# Mutating a Minibinder Against a RelE/ParE Family Toxin

The target is a RelE/ParE family toxin of a type II toxin-antitoxin system from Actinomycetes.

Target sequence: MADVRFDSEPYVVYTELEKRVSSDLLAGIDDALDLLEEDPGDARVRRRSFRDGLWGIPVRDRIDDWLIVWEFHDTMPDAVVIRYLGTDPFA

Starting binder: MKMTYRELMRAVRRAETEEEIREAMREIEEMLAEYREEARRLAAEGGEDAAFAYMRTMRRIRKLQREYDRLMRRLRRLTGEDPDAQ

Predicted complex (target, then binder):
Amino acid sequence: MADVRFDSEPYVVYTELEKRVSSDLLAGIDDALDLLEEDPGDARVRRRSFRDGLWGIPVRDRIDDWLIVWEFHDTMPDAVVIRYLGTDPFA
Amino acid sequence: MKMTYRELMRAVRRAETEEEIREAMREIEEMLAEYREEARRLAAEGGEDAAFAYMRTMRRIRKLQREYDRLMRRLRRLTGEDPDAQ
Repeated sequence: MADVRFDSEPYVVYTELEKRVSSDLLAGIDDALDLLEEDPGDARVRRRSFRDGLWGIPVRDRIDDWLIVWEFHDTMPDAVVIRYLGTDPFA
Repeated sequence: MKMTYRELMRAVRRAETEEEIREAMREIEEMLAEYREEARRLAAEGGEDAAFAYMRTMRRIRKLQREYDRLMRRLRRLTGEDPDAQ
């Protein structure tokens, strides 16, 4: 079980999504964050691999695909940090 | 014994009978009440740790509400109270 934390920019993106009325995108992001919290070792939260232990979780959206990029926290045990939340720059 | 969030999500996925669906819905109602109170407390608390705890709590509230609505529709189909859903 992991504590999910956010860098400043992805935090702002997430809170802006929360302000929207009824969002399938937010629901998809929330489901991905639930999986990450439950088990950071799950293949479904490690669908992309980046340098330096950075992992990506793609989230489908109607217009653009989105991407969550995360890694283990460097000093807090059992914590992960969301480094990026936004449209998928590799699509 | 109090059910954890993870145990409740498993119970929701496995619920098939009218009785199982009604029990899952009751458990969701109880957990929503607890999480809504927790969210109010965290919103008043302030600080980074409280902000992340608030986000997690709101994520769970939204999930529980969606699952509750889905179970209600299934229940109405099973009992014949909402034949338009059949």

All structures and binding effects described here are predicted by computation, not measured in a laboratory.

## Round 1: R56E

Arg56, on the binder's third helix, only grazes the target's Glu37. Changing it to glutamate is predicted to be very damaging. The new carboxylate sits near Glu37 and probably repels it, and binder Tyr5 loses its hydrogen bond to target Asp34. The starting design remains the template, the best design so far, on which each new mutation is made.

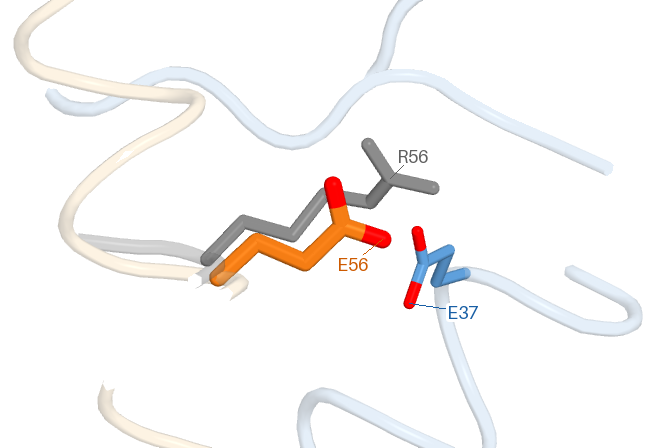
R56E beside target Glu37, with the old side chain in gray, the new one in orange and the target in blue. These views use one predicted model apiece and draw its polar contacts as dashes; only those that persist from model to model count as bonds in the text.

## Round 2: R59F

Binder Arg59, also on helix 3, lies against target Asp30 and Leu33 and forms salt bridges with Asp34 and Glu37. With phenylalanine here, predicted affinity falls sharply. The variant cannot be placed reliably on the target, perhaps because a neutral ring offers the clustered acids no countercharge.

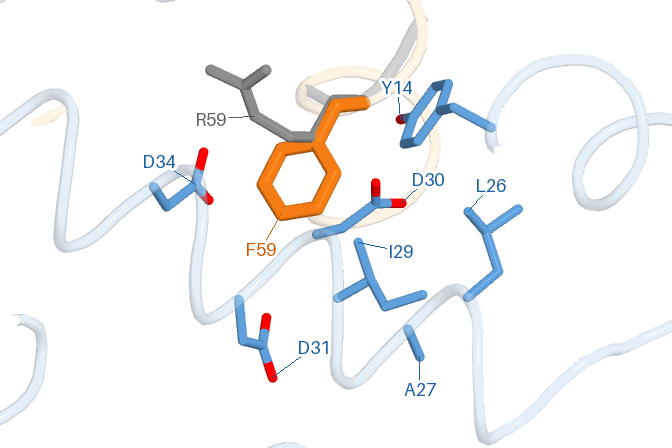
R59F laid onto the template's pose, near target Tyr14, Asp30, Asp31 and Asp34.

## Round 3: E48Q

Glu48 of binder helix 3, in marginal contact with target Arg5, becomes glutamine. The mutation is predicted to be harmless, but brings no gain and is not kept. The amide is just as peripheral, suggesting that charge matters little here.

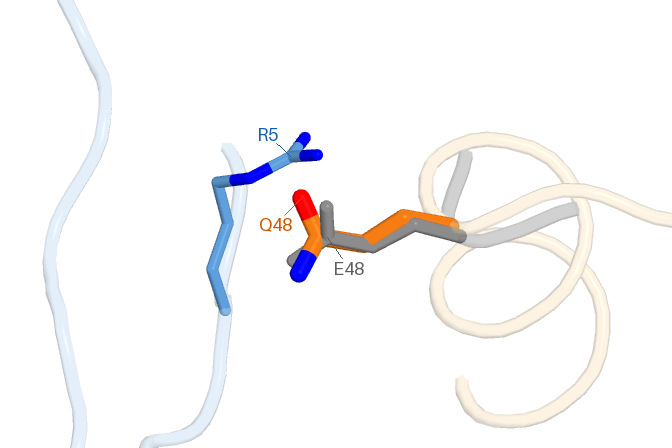
E48Q beside target Arg5.

## Round 4: R60F

Phenylalanine replaces Arg60 of binder helix 3, which forms a salt bridge with target Glu37. The variant ranks better and becomes the template. Phe60 only brushes target Asp34 and Glu37, so its contacts do not explain the gain. One possibility is that it relieves crowding of positive charge among binder Arg56, Arg59 and Lys63.

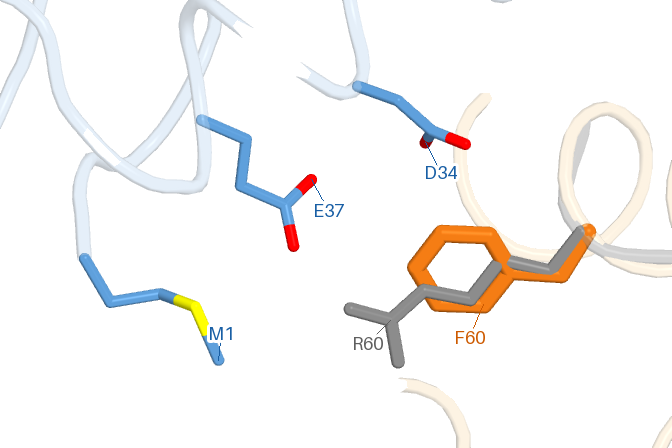
R60F with target Met1, Asp34 and Glu37.

## Round 5: R59Y

Binder Arg59, still paired with target Asp34 and Glu37, becomes tyrosine. This is predicted to weaken binding greatly, and no dependable arrangement of the complex emerges. A hydroxyl can donate a hydrogen bond, but apparently cannot stand in for a cation shared between two carboxylates.

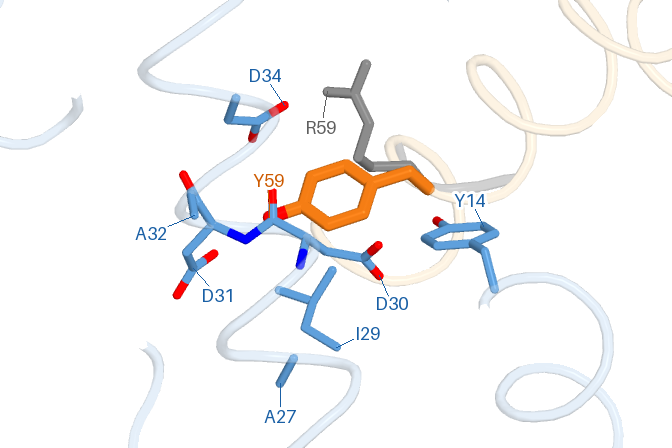
R59Y superimposed on the template's pose, near target Tyr14, Asp30, Asp31 and Asp34.

## Round 6: Y5R

On binder helix 1, Tyr5 hydrogen-bonds to target Asp34. Arginine in its place ranks far worse. It finds no lasting partner, binder Arg6 loses its hold on target Glu37 and Glu38, and binder Lys63 parts from target Asp31. Tyrosine may help seat helix 1 in a way that added charge cannot.

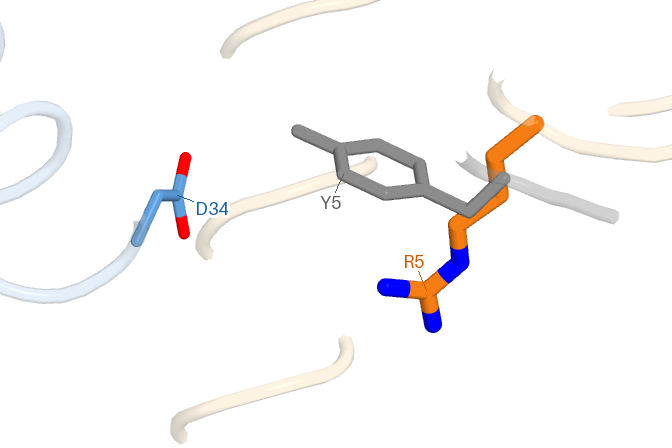
Y5R beside target Asp34.

## Round 7: R6K

Arg6, next along binder helix 1, pairs with target Glu37 and rests against Glu38. Lysine here is predicted to be very harmful. It forms a salt bridge with Glu38 instead, and binder Tyr5 loses its hydrogen bond. Since the charge is unchanged, the loss may reflect the reach or flat shape of arginine's guanidinium group.

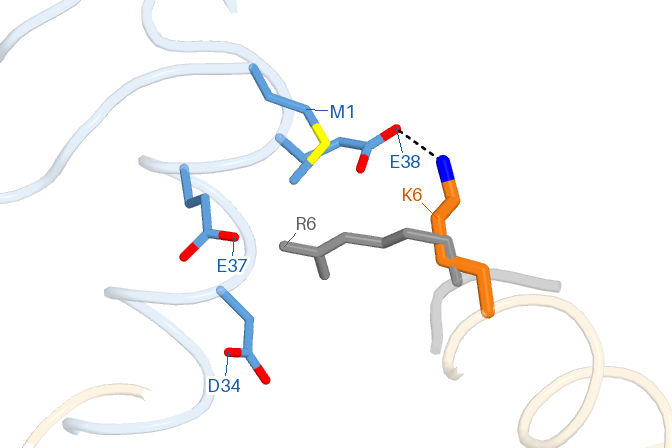
R6K with target Met1, Asp34, Glu37 and Glu38.

## Round 8: R59W

Tryptophan takes the place of binder Arg59 amid target Asp30, Leu33, Asp34 and Glu37. Predicted affinity falls steeply, and the binder's placement becomes uncertain. All three aromatic replacements behave alike, which suggests that this site needs a flexible, positively charged side chain.

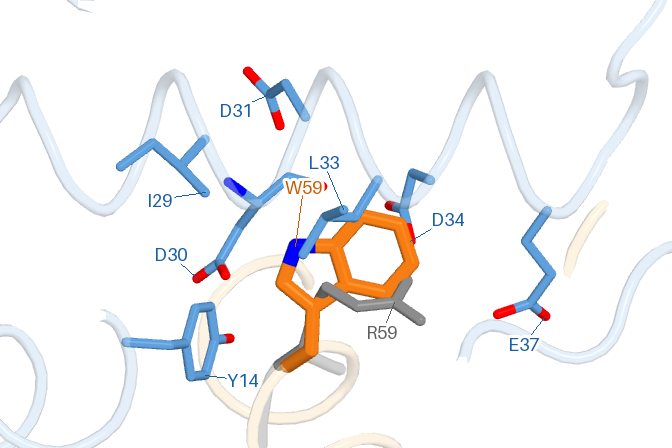
R59W overlaid on the template's pose, near target Asp30, Leu33, Asp34 and Glu37.

## Round 9: A51F

Ala51 of binder helix 3, lightly touching target Tyr11, becomes phenylalanine. The variant ranks far worse. The new ring packs against Tyr11, but binder Phe52 no longer does, and binder Arg62 loses its packing with target Glu18. The added bulk seems to win one contact by displacing better ones.

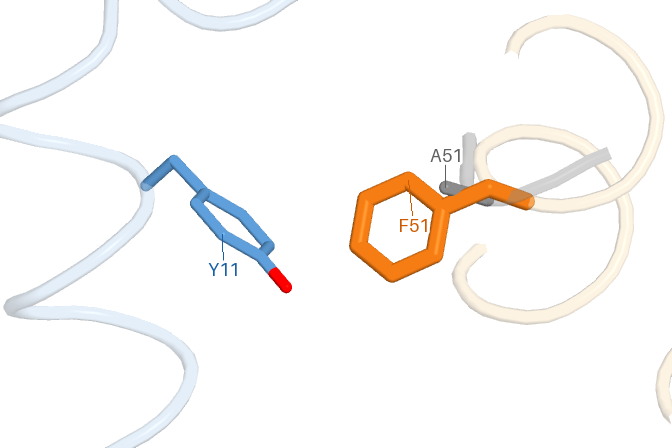
A51F beside target Tyr11.

## Round 10: R6I

Isoleucine replaces binder Arg6, the partner of target Glu37 and Glu38. The mutation is predicted to be severely damaging. Ile6 scarcely reaches Glu38, and the hydrogen bond from binder Tyr5 to target Asp34 disappears. A short, branched side chain probably cannot span the gap to the target helix.

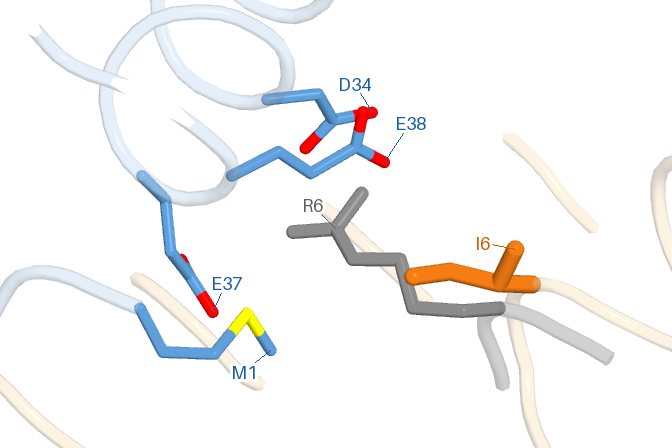
R6I with target Met1, Asp34, Glu37 and Glu38.

## Round 11: A51W

Binder Ala51, at the edge of target Tyr11, now becomes tryptophan. This is predicted to weaken binding substantially. The indole makes only glancing contact with Tyr11, while binder Phe52 again loses its packing there. Position 51 probably has to stay small to leave its neighbor room.

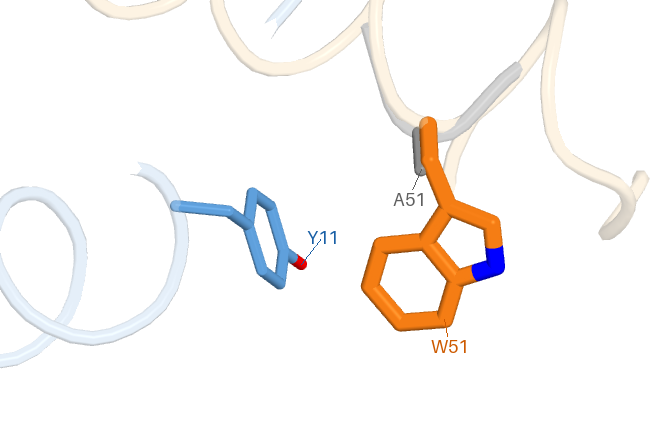
A51W beside target Tyr11.

## Round 12: A39G

Ala39, on binder helix 2, has no persistent contact with the target. Glycine is predicted to be tolerated, with no real change in rank, and the template stays as it is. Gly39 also lacks a target partner, and any added flexibility seems to matter little to the interface.

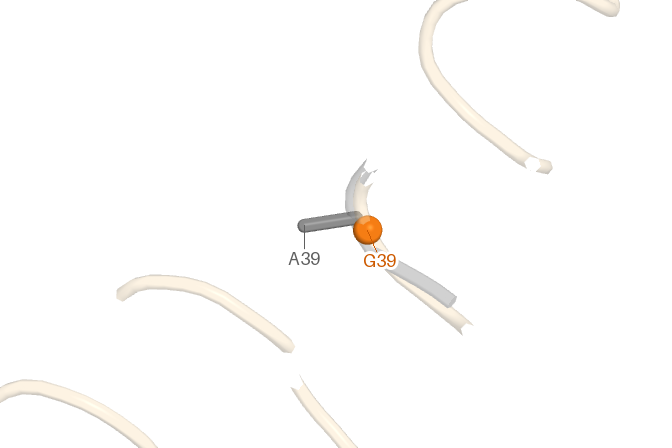
A39G, with no target residue close enough to be drawn.

## Round 13: M55I

Met55 of binder helix 3 nestles against target Phe6, Tyr11 and Tyr14. Isoleucine here ranks worse. It meets the same three rings, so the contacts alone do not explain the drop. Methionine's unbranched, pliable chain may fit their contours more closely.

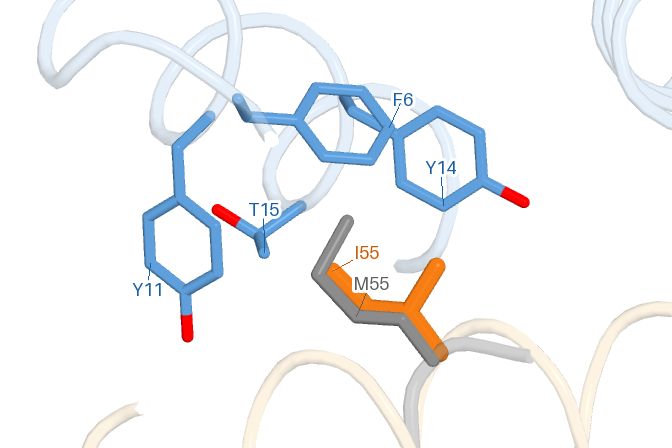
M55I among target Phe6, Tyr11, Tyr14 and Thr15.

## Round 14: E67L

Leucine replaces Glu67, a residue of binder helix 3 with no stable target contact. Predicted affinity falls markedly. Leu67 does not engage the target either. Binder Lys63 gains a salt bridge to target Asp34, but binder Tyr5 and Arg6 lose their contacts with target Asp34, Glu37 and Glu38. The effect appears indirect, perhaps through a shift of helix 1.

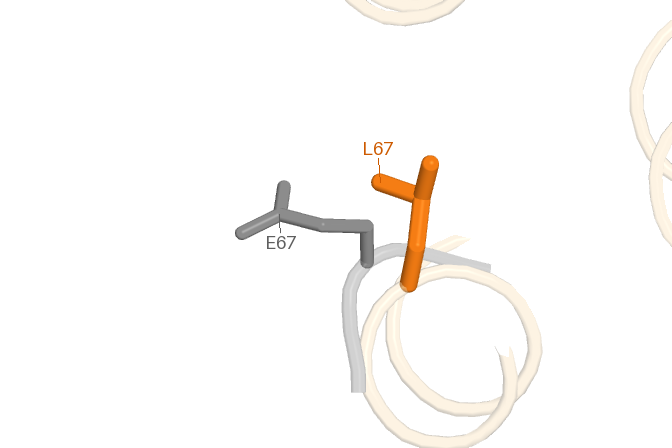
E67L, with no target residue near enough to be shown.

## Round 15: F60K

Binder Phe60, which skims target Asp34 and Glu37, becomes lysine. The mutation is predicted to be harmful. Lys60 forms salt bridges with both acids, and binder Arg59 gains packing against Asp34. However, binder Arg6 loses its bridge to Glu37, and binder Arg62 its packing with target Glu18. A cation at position 60 may compete for acids that already have partners.

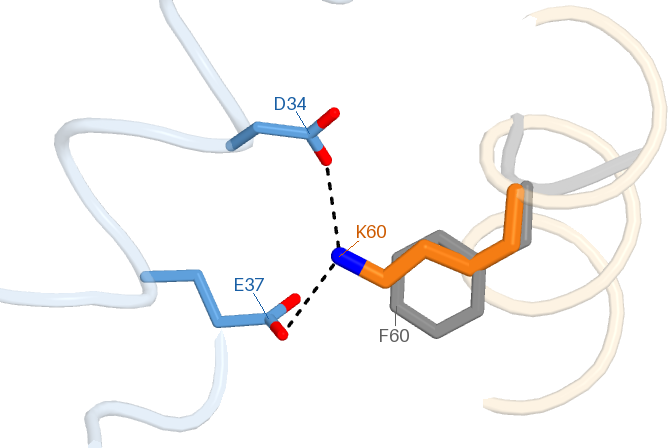
F60K with target Asp34 and Glu37.

## Round 16: R56M

In the current template, binder Arg56 both packs against target Glu37 and forms a salt bridge with it. Methionine in its place ranks far worse, and the model settles on no trustworthy binding geometry. Together with R56E, this suggests that the position needs a positive charge as well as length.

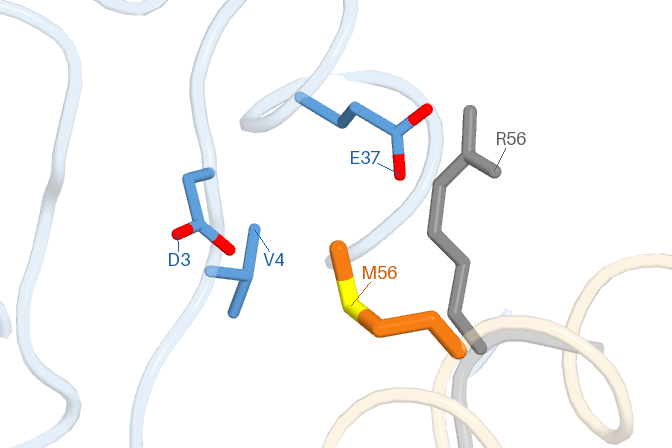
R56M laid onto the template's pose, near target Asp3, Val4 and Glu37.

## Round 17: R6F

Phenylalanine replaces binder Arg6, which bridges to target Glu37 and leans on Glu38. The mutation is predicted to be advantageous and joins R60F in the template. The ring lies across target Met1, Asp34, Glu37 and Glu38. Binder Tyr5 gains packing against Asp34, and binder Arg10 forms a salt bridge with Glu38. A broad, flat group, which lysine and isoleucine lack, seems to suit this site, where even acidic side chains offer methylene groups to pack against.

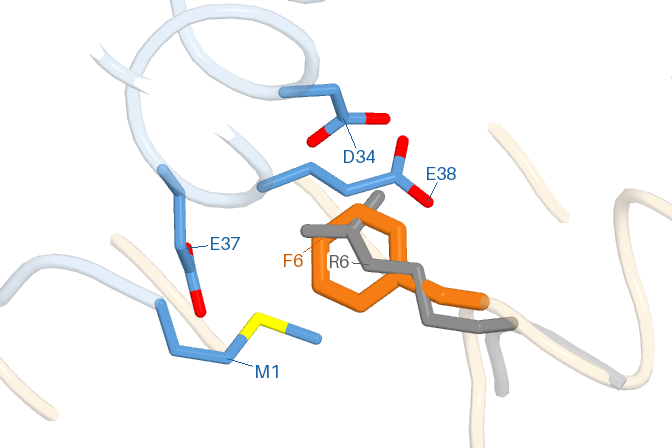
R6F with target Met1, Asp34, Glu37 and Glu38.

## Round 18: M55W

Binder Met55, lodged among target Phe6, Tyr11 and Tyr14, becomes tryptophan. This is predicted to be highly damaging. The indole keeps Phe6 and Tyr14 but trades Tyr11 for target Leu33. Binder Phe52 loses target Phe6 and Tyr11, and binder Asp49 its salt bridge with target Arg5. The larger ring probably wedges this end of the interface apart.

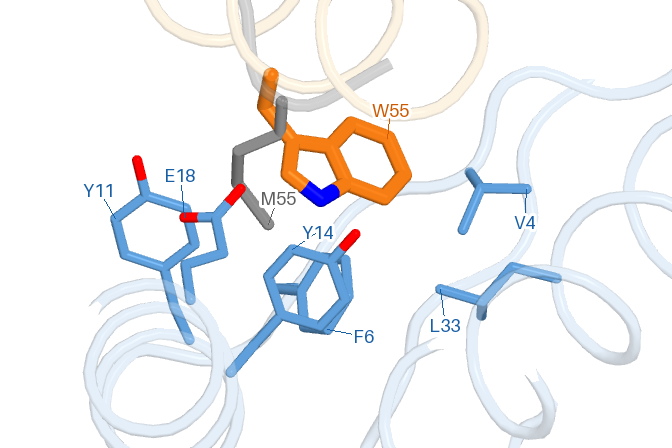
M55W among target Phe6, Tyr11, Tyr14 and Leu33.

## Round 19: F52W

Phe52 of binder helix 3 sits against target Arg5, Phe6 and Tyr11. With tryptophan here, predicted affinity is about unchanged, and the mutation is not adopted. Trp52 keeps the same partners, although binder Asp49 loses its bridge to target Arg5. The site appears to have room for either ring.

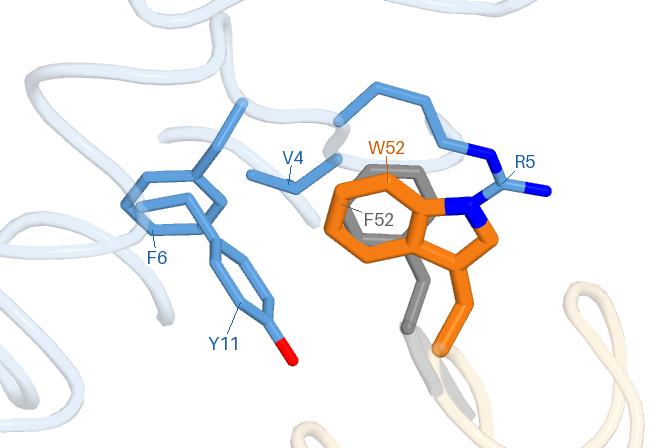
F52W with target Val4, Arg5, Phe6 and Tyr11.

## The Final Design: R6F/R60F

The best design overall carries R6F/R60F. It ranks far better than the starting binder, and its interface is predicted with confidence.

Final sequence: MKMTYFELMRAVRRAETEEEIREAMREIEEMLAEYREEARRLAAEGGEDAAFAYMRTMRFIRKLQREYDRLMRRLRRLTGEDPDAQ

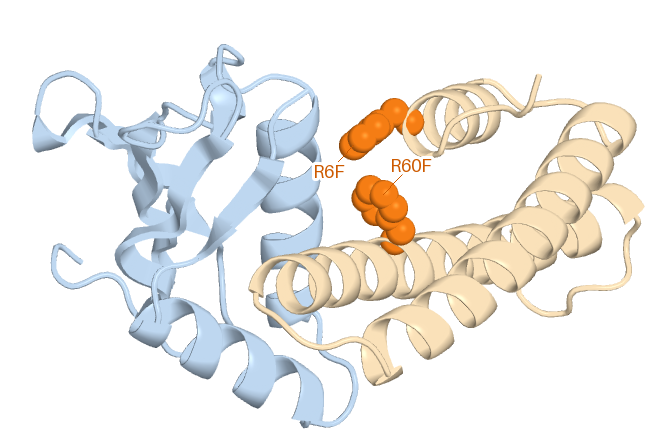
The whole final complex, with the target in pale blue, the binder in pale orange and the side chains changed by R6F/R60F as orange spheres.

## What the Target Wants From a Binder

The predictions favor a row of cations on binder helix 3 facing the target's acids. Arg59 pairs with target Asp34 and Glu37, and binder Arg56 with Glu37, and neither tolerates the replacements tried. Binder Arg62, Lys63 and Arg66, which are untested, extend the row to target Glu18, Asp30 and Asp31.

Against the target's aromatic patch of Phe6, Tyr11 and Tyr14, the favored binder has a flexible methionine at 55, phenylalanine or tryptophan at 52, and a small residue at 51. On helix 1 it has tyrosine at 5, hydrogen-bonded to target Asp34, and a flat side chain at 6, preferably phenylalanine, with Arg10 reaching target Glu38.

The predictions argue against large rings at binder positions 51, 55 and 59, isoleucine at 6 or 55, lysine at 6, and leucine in place of Glu67. They also discourage placing a cation wherever an acid is near: positions 5 and 60 both rank better with a neutral aromatic residue, even though a cation at 60 forms salt bridges of its own.